Side-chain swaps in a nanobody against a four helix bundle protein

The target was a four helix bundle protein: MYQDLKVYQSAMGLCVVVYRITTGFPRIERFGLVSQMRRAAVSVSSNVAEGAERHSLKEQLRFYYIARGSITELKTQLDLSQRLGYICQDSVNVTNETYKLLNGLIRSVNYRIKQQAEPVTSNQ

The starting nanobody, numbered sequentially along its chain, was: DVQLVESGGGSVQAGGSLRLSCAASGKTSAIVVYGWFRQAPGKEREGVAAGYVGLGTPYYADSVKGRFTVSLDNAENTVYLQMNSLKPEDTALYYCAAKGARYASRSLSPEGWYWGQGTQVTVSS

Predicted structure:
């Protein structure tokens, strides 16, 4: 089940942190950074879940790359938020665990795709 | 705007275990980081552990790494500190701490924390 994936659990935790972090943002950002950052965070967990439910390894990768793109978008928005004085520098790094876990999953799926394309067969 | 109440302190022999609890109330939705600090007699308050709410691995001080574990019960707004393999040097007043978004960091520096009143842990040899 995708709920048991470490990366999914990490992505859901990232959503919680982003929602709490953006609760403290200025009111002017309600439909700006707050809305955009929350959408990017939700996209990470949503695309991990959707990828994990695909039977095709190539389809799984497609969704995992979308999820990784959303992490990068969120990281950029966190960096901007720090430069605007909304958050401390350490909070820019809240994406790091999820990014590392997602990259590990992508590597695993890529390896499995390579194994399918280059199977070891006995000479007959 | 946030109140923190620690419990679970007590006396144990070296090698023993204790589990501290910290109940949070008030504007808990504004809390981004939970932490634990301790202060031994005659010493300055030192950071024990800190972590983001809902995110995986907390930061731990080197002196407690591998022995102490922080966990969170979101339904009860309660943070726990599981302390295993306790040593006499772990004897201290233990404080629960929380930070909002402005100062959100796993840094164990004292800036920006809301503090509980503390619970005493005493480890005898």
């Amino acid at each position: 089940m995708y709920q048991d994936l470490k990366v999914y659990q990490s992505a859901m935790g990232l959503c919680v942190v982003v929602y709490r972090i953006t609760t403290g943002f200025p009111r002017i950002e309600r439909f700006g950074l707050v809305s955009q950052m929350r959408r990017a965070a939700v996209s990470v967990s949503s695309n991990v879940a959707e990828g994990a439910e695909r039977h095709s390894l190539k389809e799984q990768l497609r969704f995992y790359y979308i999820a990784r793109g959303s992490i990068t978008e969120l990281k950029t928005q966190l960096d901007l938020s720090q430069r605007l004085g909304y958050i401390c520098q350490d909070s820019v790094n809240v994406t790091n665990e999820t990014y590392k876990l997602l990259n590990g999953l992508i590597r695993s799926v890529n390896y499995r795709i390579k194994q399918q394309a280059e199977p070891v067969t006995s000479n007959q | 705007d946030v109140q923190l109440v620690e419990s679970g302190g007590g006396s144990v022999q070296a090698g023993g275990s204790l589990r501290l609890s910290c109940a949070a109330s008030g504007k808990t939705s504004a809390i981004v980081v939970y932490g634990w600090f301790r202060q031994a007699p005659g010493k300055e308050r030192e950071g024990v552990a800190a972590g983001y709410v809902g995110l995986g691995t907390p930061y731990y001080a080197d002196s407690v790494k591998g022995r102490f574990t922080v966990s969170l019960d979101n339904a009860e707004n309660t943070v726990y500190l599981q302390m295993n393999s306790l040593k006499p040097e772990d004897t201290a007043l233990y404080y629960c701490a929380a930070k909002g978004a402005r100062y959100a960091s796993r840094s164990l520096s004292p800036e920006g924390w809301y503090w509980g009143q503390g619970t005493q842990v005493t480890v005898s040899s």

All structures and binding outcomes here were computed predictions, not measurements.

1. The first candidate, R106H in CDR3, scored below the starting nanobody, which remained the working design. The binder's Arg106 had made a salt bridge and a backbone hydrogen bond with target Asp90, but with histidine the complex could not be modelled reliably. Histidine is shorter and usually uncharged, so it probably could not replace that charge pairing.

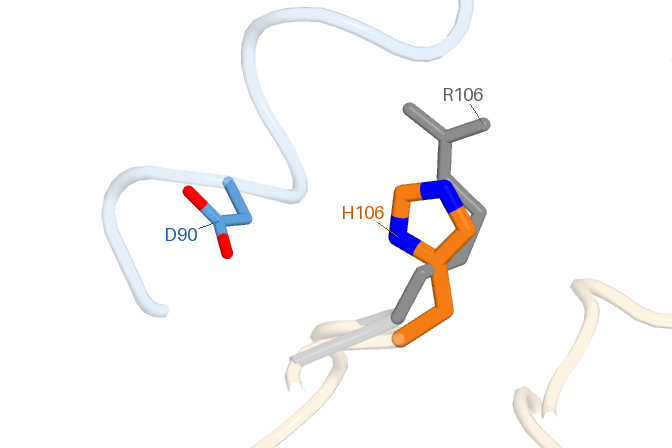
R106H is shown beside target Asp90, with the old side chain gray, the new one orange and the target residue blue. In every panel, a dashed line is a polar contact in that particular model; some don't hold up in repeat predictions, and the text doesn't count them.

2. S29N/Y103F brought a large predicted gain and became the working design. In CDR1, Ser29 had grazed target Arg20, and Asn29 grazed Thr23 as well. In CDR3, residue 103 only brushed target Cys88, with or without its hydroxyl. Elsewhere, binder Tyr52 gained packing against target Ser91, while binder Leu55 lost its packing against target Leu14. These small shifts did not explain the gain, and neither swap could be credited alone.

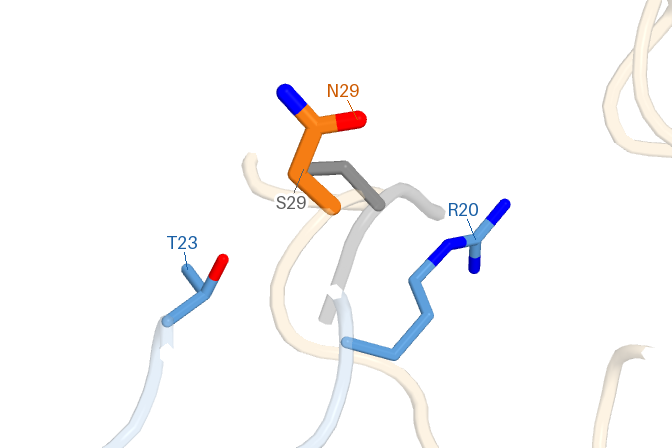
S29N is shown with target Arg20 and Thr23.

3. R102K/A104R came out far behind the working design and was dropped. Binder Arg102 had lightly touched the target loop from Gly85 to Cys88, and binder Ala104 had made a backbone hydrogen bond to target Ser91. The candidate had no dependable placement. Lysine kept the charge at 102, so crowding by the much larger Arg104 was plausible, though either swap could have been responsible.

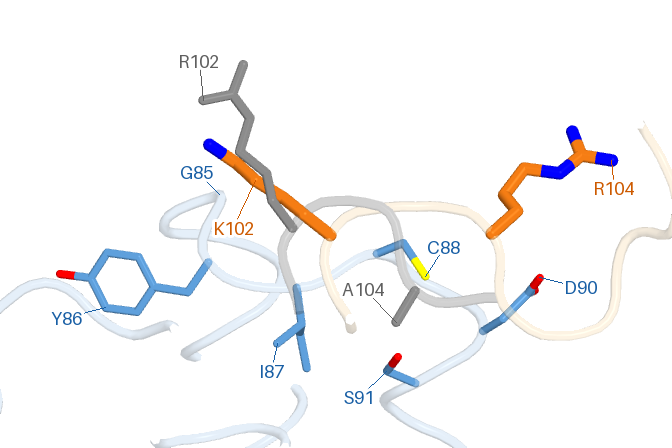
R102K/A104R is shown with target Gly85 to Cys88, Asp90 and Ser91.

4. G56N, in CDR2, was superior by the score and was carried forward. Gly56 had no consistent target contact in the working design, whereas Asn56 just reached target Glu97. Binder Ser105 also stopped packing against target Asp90. A polar amide may suit the neighbourhood of a glutamate, but so light a contact was weak evidence for a cause.

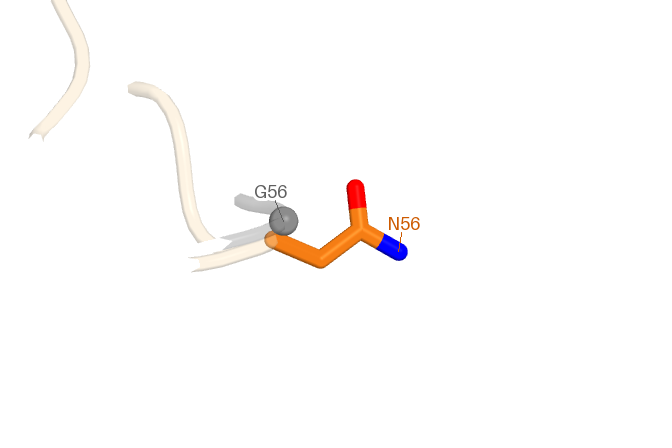
G56N is shown with no target residue close enough to be drawn.

5. T28V/R102W produced a large predicted loss and was set aside. Binder residue 28 kept its backbone hydrogen bond to target Arg20. Trp102 lay against target Gly85 and Tyr86, where arginine had only skimmed the loop, and binder Tyr52 lost its packing on target Ser91. Losing the charge at 102 or the hydroxyl at 28 may have outweighed the new aromatic contact.

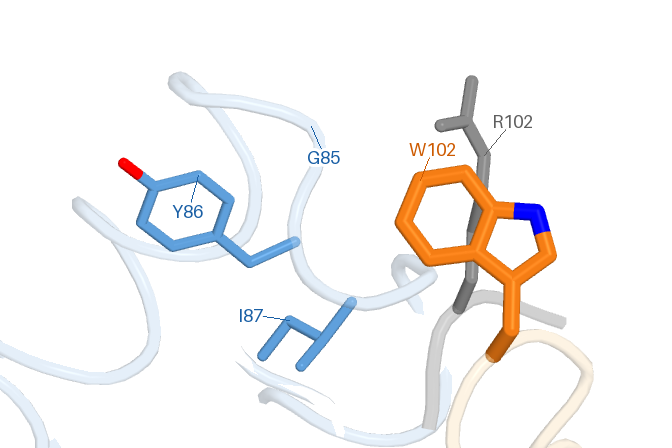
R102W is shown with target Gly85, Tyr86 and Ile87.

6. T57I/A101F scored below the working design and was not kept. Binder Thr57 had rested against target Glu97, while Ile57 only brushed Asn93, Val94 and Glu97. Phe101 kept alanine's contact with target Ile21 and added Gly24. Binder Asn29 and Leu55 gained contacts, but binder Tyr52 and Val53 lost packing on target Ser91 and Arg20, respectively. The bulky ring may have shifted the loops, or isoleucine may have suited the acidic neighbour less well than threonine.

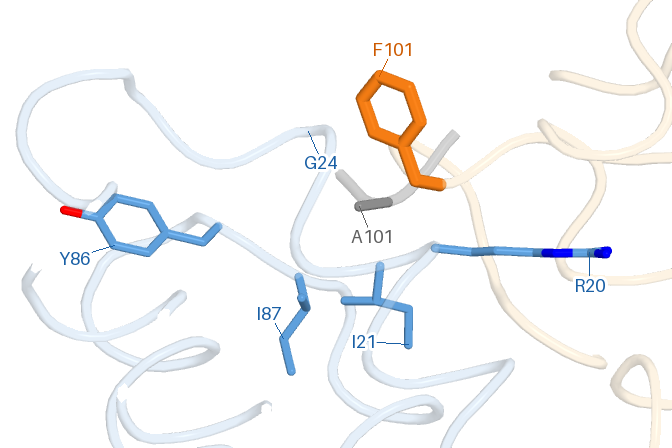
A101F is shown with target Arg20, Ile21, Gly24, Tyr86 and Ile87.

7. A101L on its own was far inferior by the score, so alanine stayed. The binder's Ala101 had set its methyl group against target Ile21, and with leucine no trustworthy complex emerged. Both side chains are hydrophobic, which suggested that the difficulty was limited room.

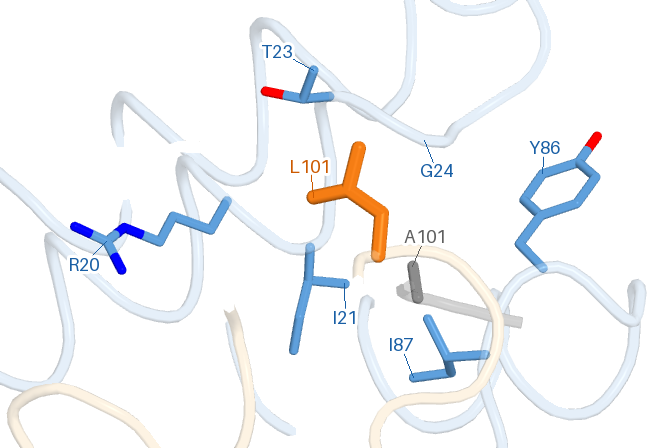
A101L is shown with target residues including Ile21, Gly24 and Tyr86.

8. Y52G, in CDR2, came out far behind and was discarded. Binder Tyr52 had packed against target Val17, Asp90, Ser91 and Val94, and had hydrogen-bonded to Asp90 and Ser91, including the latter's backbone. The glycine version could not be placed with confidence. Removing the side chain probably took away an anchor that served both hydrophobic and polar partners.

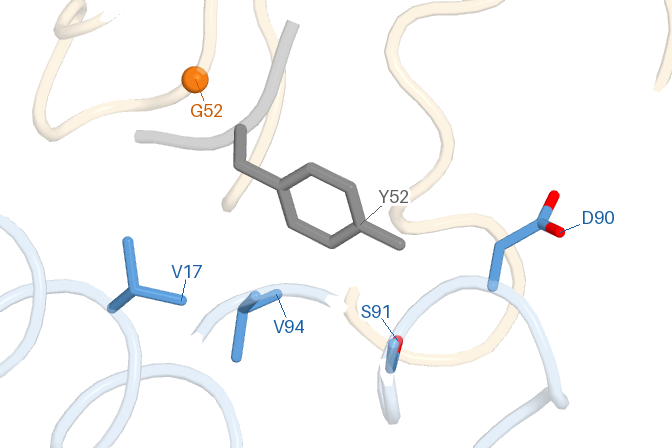
Y52G is shown with target Val17, Asp90, Ser91 and Val94.

9. Y52W scored far below the working design, which kept its tyrosine. Trp52 still packed against target Val17, Asp90, Ser91 and Val94, but the hydrogen bonds were gone. An aromatic ring alone therefore seemed insufficient. Tyrosine's hydroxyl can both donate and accept hydrogen bonds, whereas tryptophan's ring NH only donates and sits in a different place.

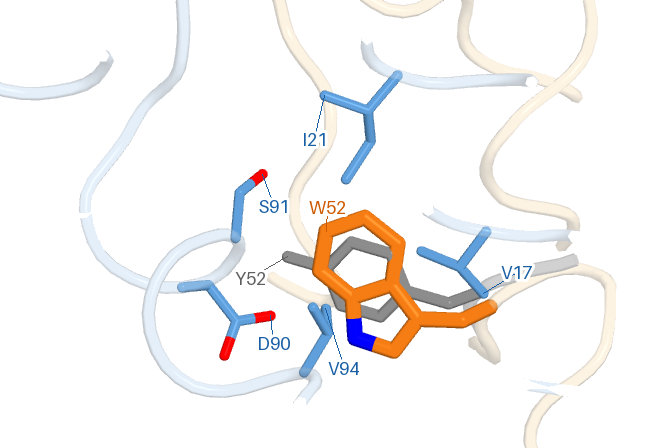
Y52W is shown with target Val17, Ile21, Asp90, Ser91 and Val94.

10. V53W/L55M gave a predicted loss and was left behind. Binder Trp53 lay against target Arg20, as valine had, and binder Met55 met target Val17 and Val94, as leucine had. The larger ring and the more flexible chain thus found no new packing partners, and the unchanged contacts left the loss unexplained.

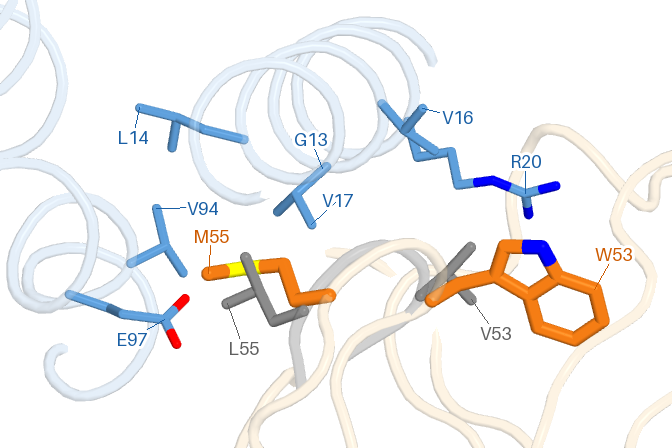
V53W/L55M is shown with target residues including Val17, Arg20 and Val94.

11. A30S/V32P, in CDR1, came out ahead and became the working design. Ala30 had grazed target Thr23, and Ser30 grazed Arg20 too. Pro32 preserved valine's packing against target Arg20 and Ile21. Binder Leu55 regained target Leu14, while binder Tyr52 lost its packing on target Ser91. Proline restricts the backbone and may have steadied the loop, although its effect was not separated from the serine's.

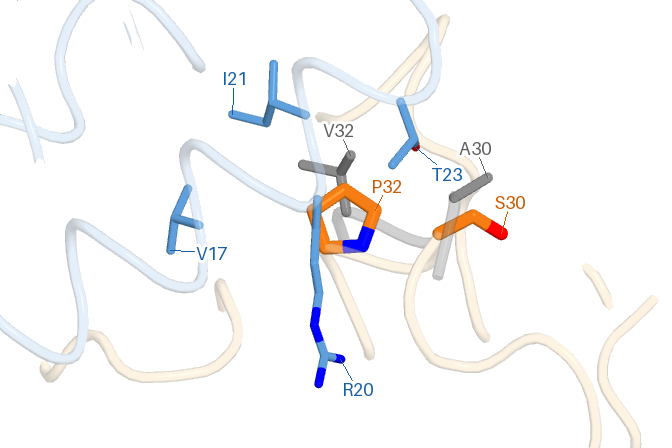
A30S/V32P is shown with target Val17, Arg20, Ile21 and Thr23.

12. T28Q/A104L led to a large predicted loss, and neither swap was retained. Binder Thr28 and Ala104 had made backbone hydrogen bonds to target Arg20 and Ser91, respectively, and the candidate yielded no reliable binding arrangement. A backbone bond still needs the attached side chain to fit. As in candidate 3, bulk at 104 was a suspect, but both times another swap came with it.

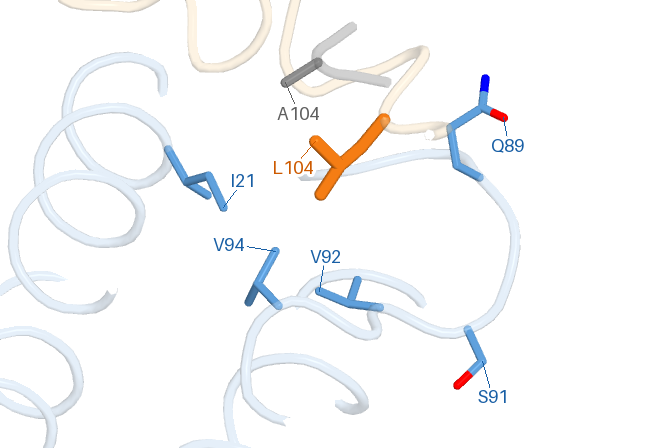
A104L is shown with target Ile21, Gln89, Ser91, Val92 and Val94.

13. V53K/R106K was far inferior by the score and was rejected. Binder Val53 had packed against target Arg20, and binder Arg106 had held target Asp90 through packing, a salt bridge and a backbone hydrogen bond. The new complex was too uncertain to read contacts from. Lys53 may have been repelled by the target's arginine, while Lys106 kept the charge but lacked arginine's broad hydrogen-bonding group.

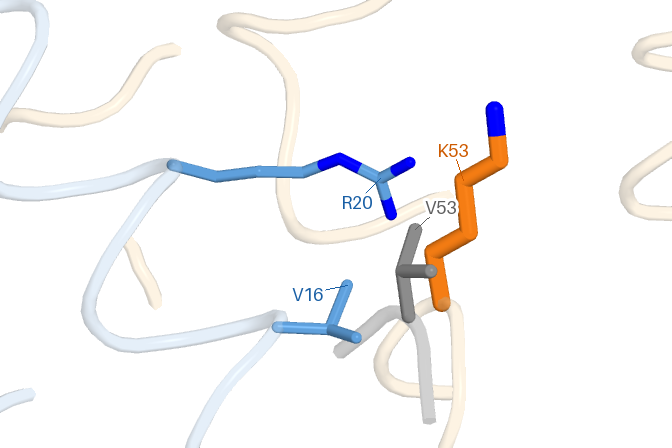
V53K is shown with target Val16 and Arg20.

14. T28F/A101L fell far behind in the prediction and was dropped. Phe28 retained the backbone hydrogen bond to target Arg20, but Leu101 packed against target Gly24 instead of Ile21. Binder Pro32 also lost target Ile21 and binder Leu55 lost target Leu14, although binder Asn29 gained a backbone hydrogen bond to Arg20. Together with candidate 7, this suggested that leucine fitted poorly at 101 and disturbed the surrounding packing.

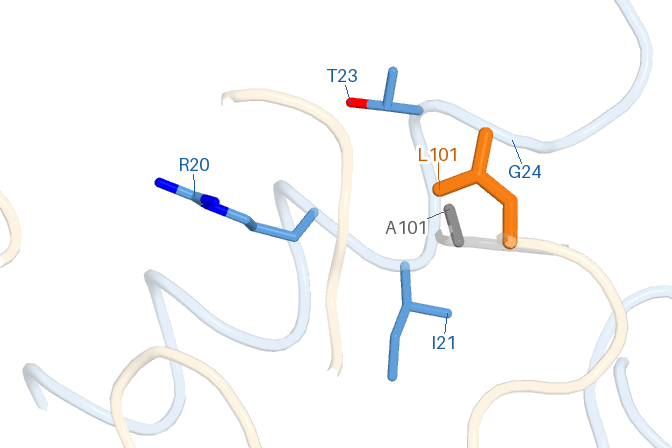
A101L is shown with target Arg20, Ile21, Thr23 and Gly24.

15. N29E scored about level with the working design, so Asn29 stayed. Both side chains made only glancing contact with target Arg20 and Thr23, and the binder's framework Asn74 gained a hydrogen bond to Arg20. The added negative charge formed no salt bridge, perhaps because position 29 lay at the rim of the interface.

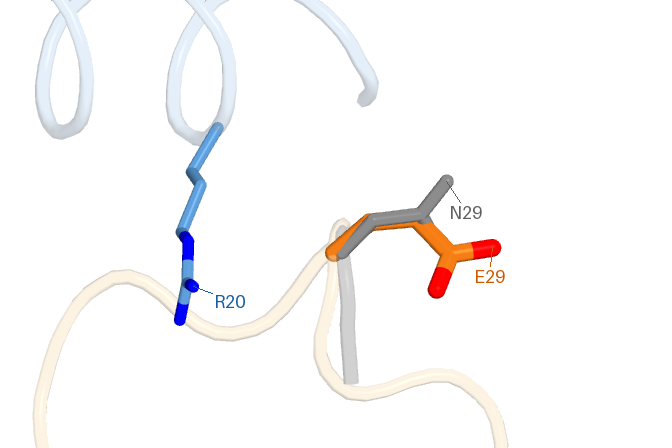
N29E is shown with target Arg20.

The best design overall was candidate 11, which carried S29N/A30S/V32P/G56N/Y103F. It scored far above the starting nanobody, and its interface was predicted with confidence.

Its sequence was: DVQLVESGGGSVQAGGSLRLSCAASGKTNSIPVYGWFRQAPGKEREGVAAGYVGLNTPYYADSVKGRFTVSLDNAENTVYLQMNSLKPEDTALYYCAAKGARFASRSLSPEGWYWGQGTQVTVSS

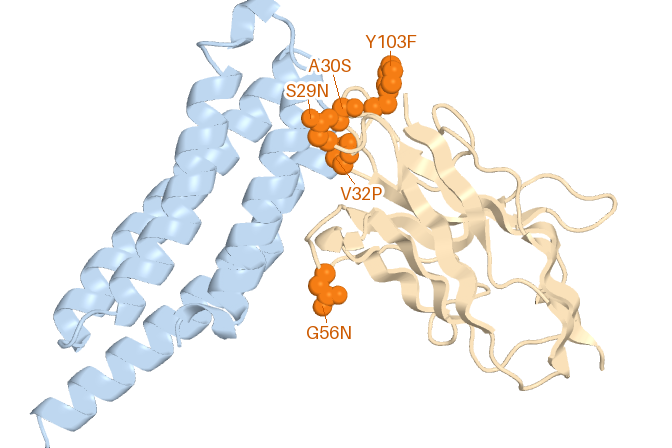
The final complex is shown with the target pale blue, the binder pale orange and the side chains that differ from the start as orange spheres.

Against this target, the predictions favored a binder that engaged Asp90 and Ser91 with well-matched polar groups. They preferred tyrosine at binder position 52, which combined packing with hydrogen bonds, and arginine at 106, which supplied the salt bridge. Binder Ala104 added a backbone hydrogen bond to target Ser91, and binder Arg102 bonded to the backbone of target Gly85.

Over the rest of the site, they favored modestly sized side chains. Binder Leu55 covered target Leu14, Val17 and Val94, and binder Thr57 met target Glu97. The binder's nonpolar Pro32, Val53 and Ala101 fitted around target Arg20 and Ile21, while its Thr28 and Ile31 held Arg20 through backbone hydrogen bonds.

The predicted gains left this core largely intact, coming from asparagine at 56 and the paired swaps S29N/Y103F and A30S/V32P. The clearest things to avoid in the binder were replacing Tyr52 or Arg106 and enlarging Ala101. Paired swaps argued less firmly against bulk at 104, tryptophan at 102, and a large or positively charged side chain at 53.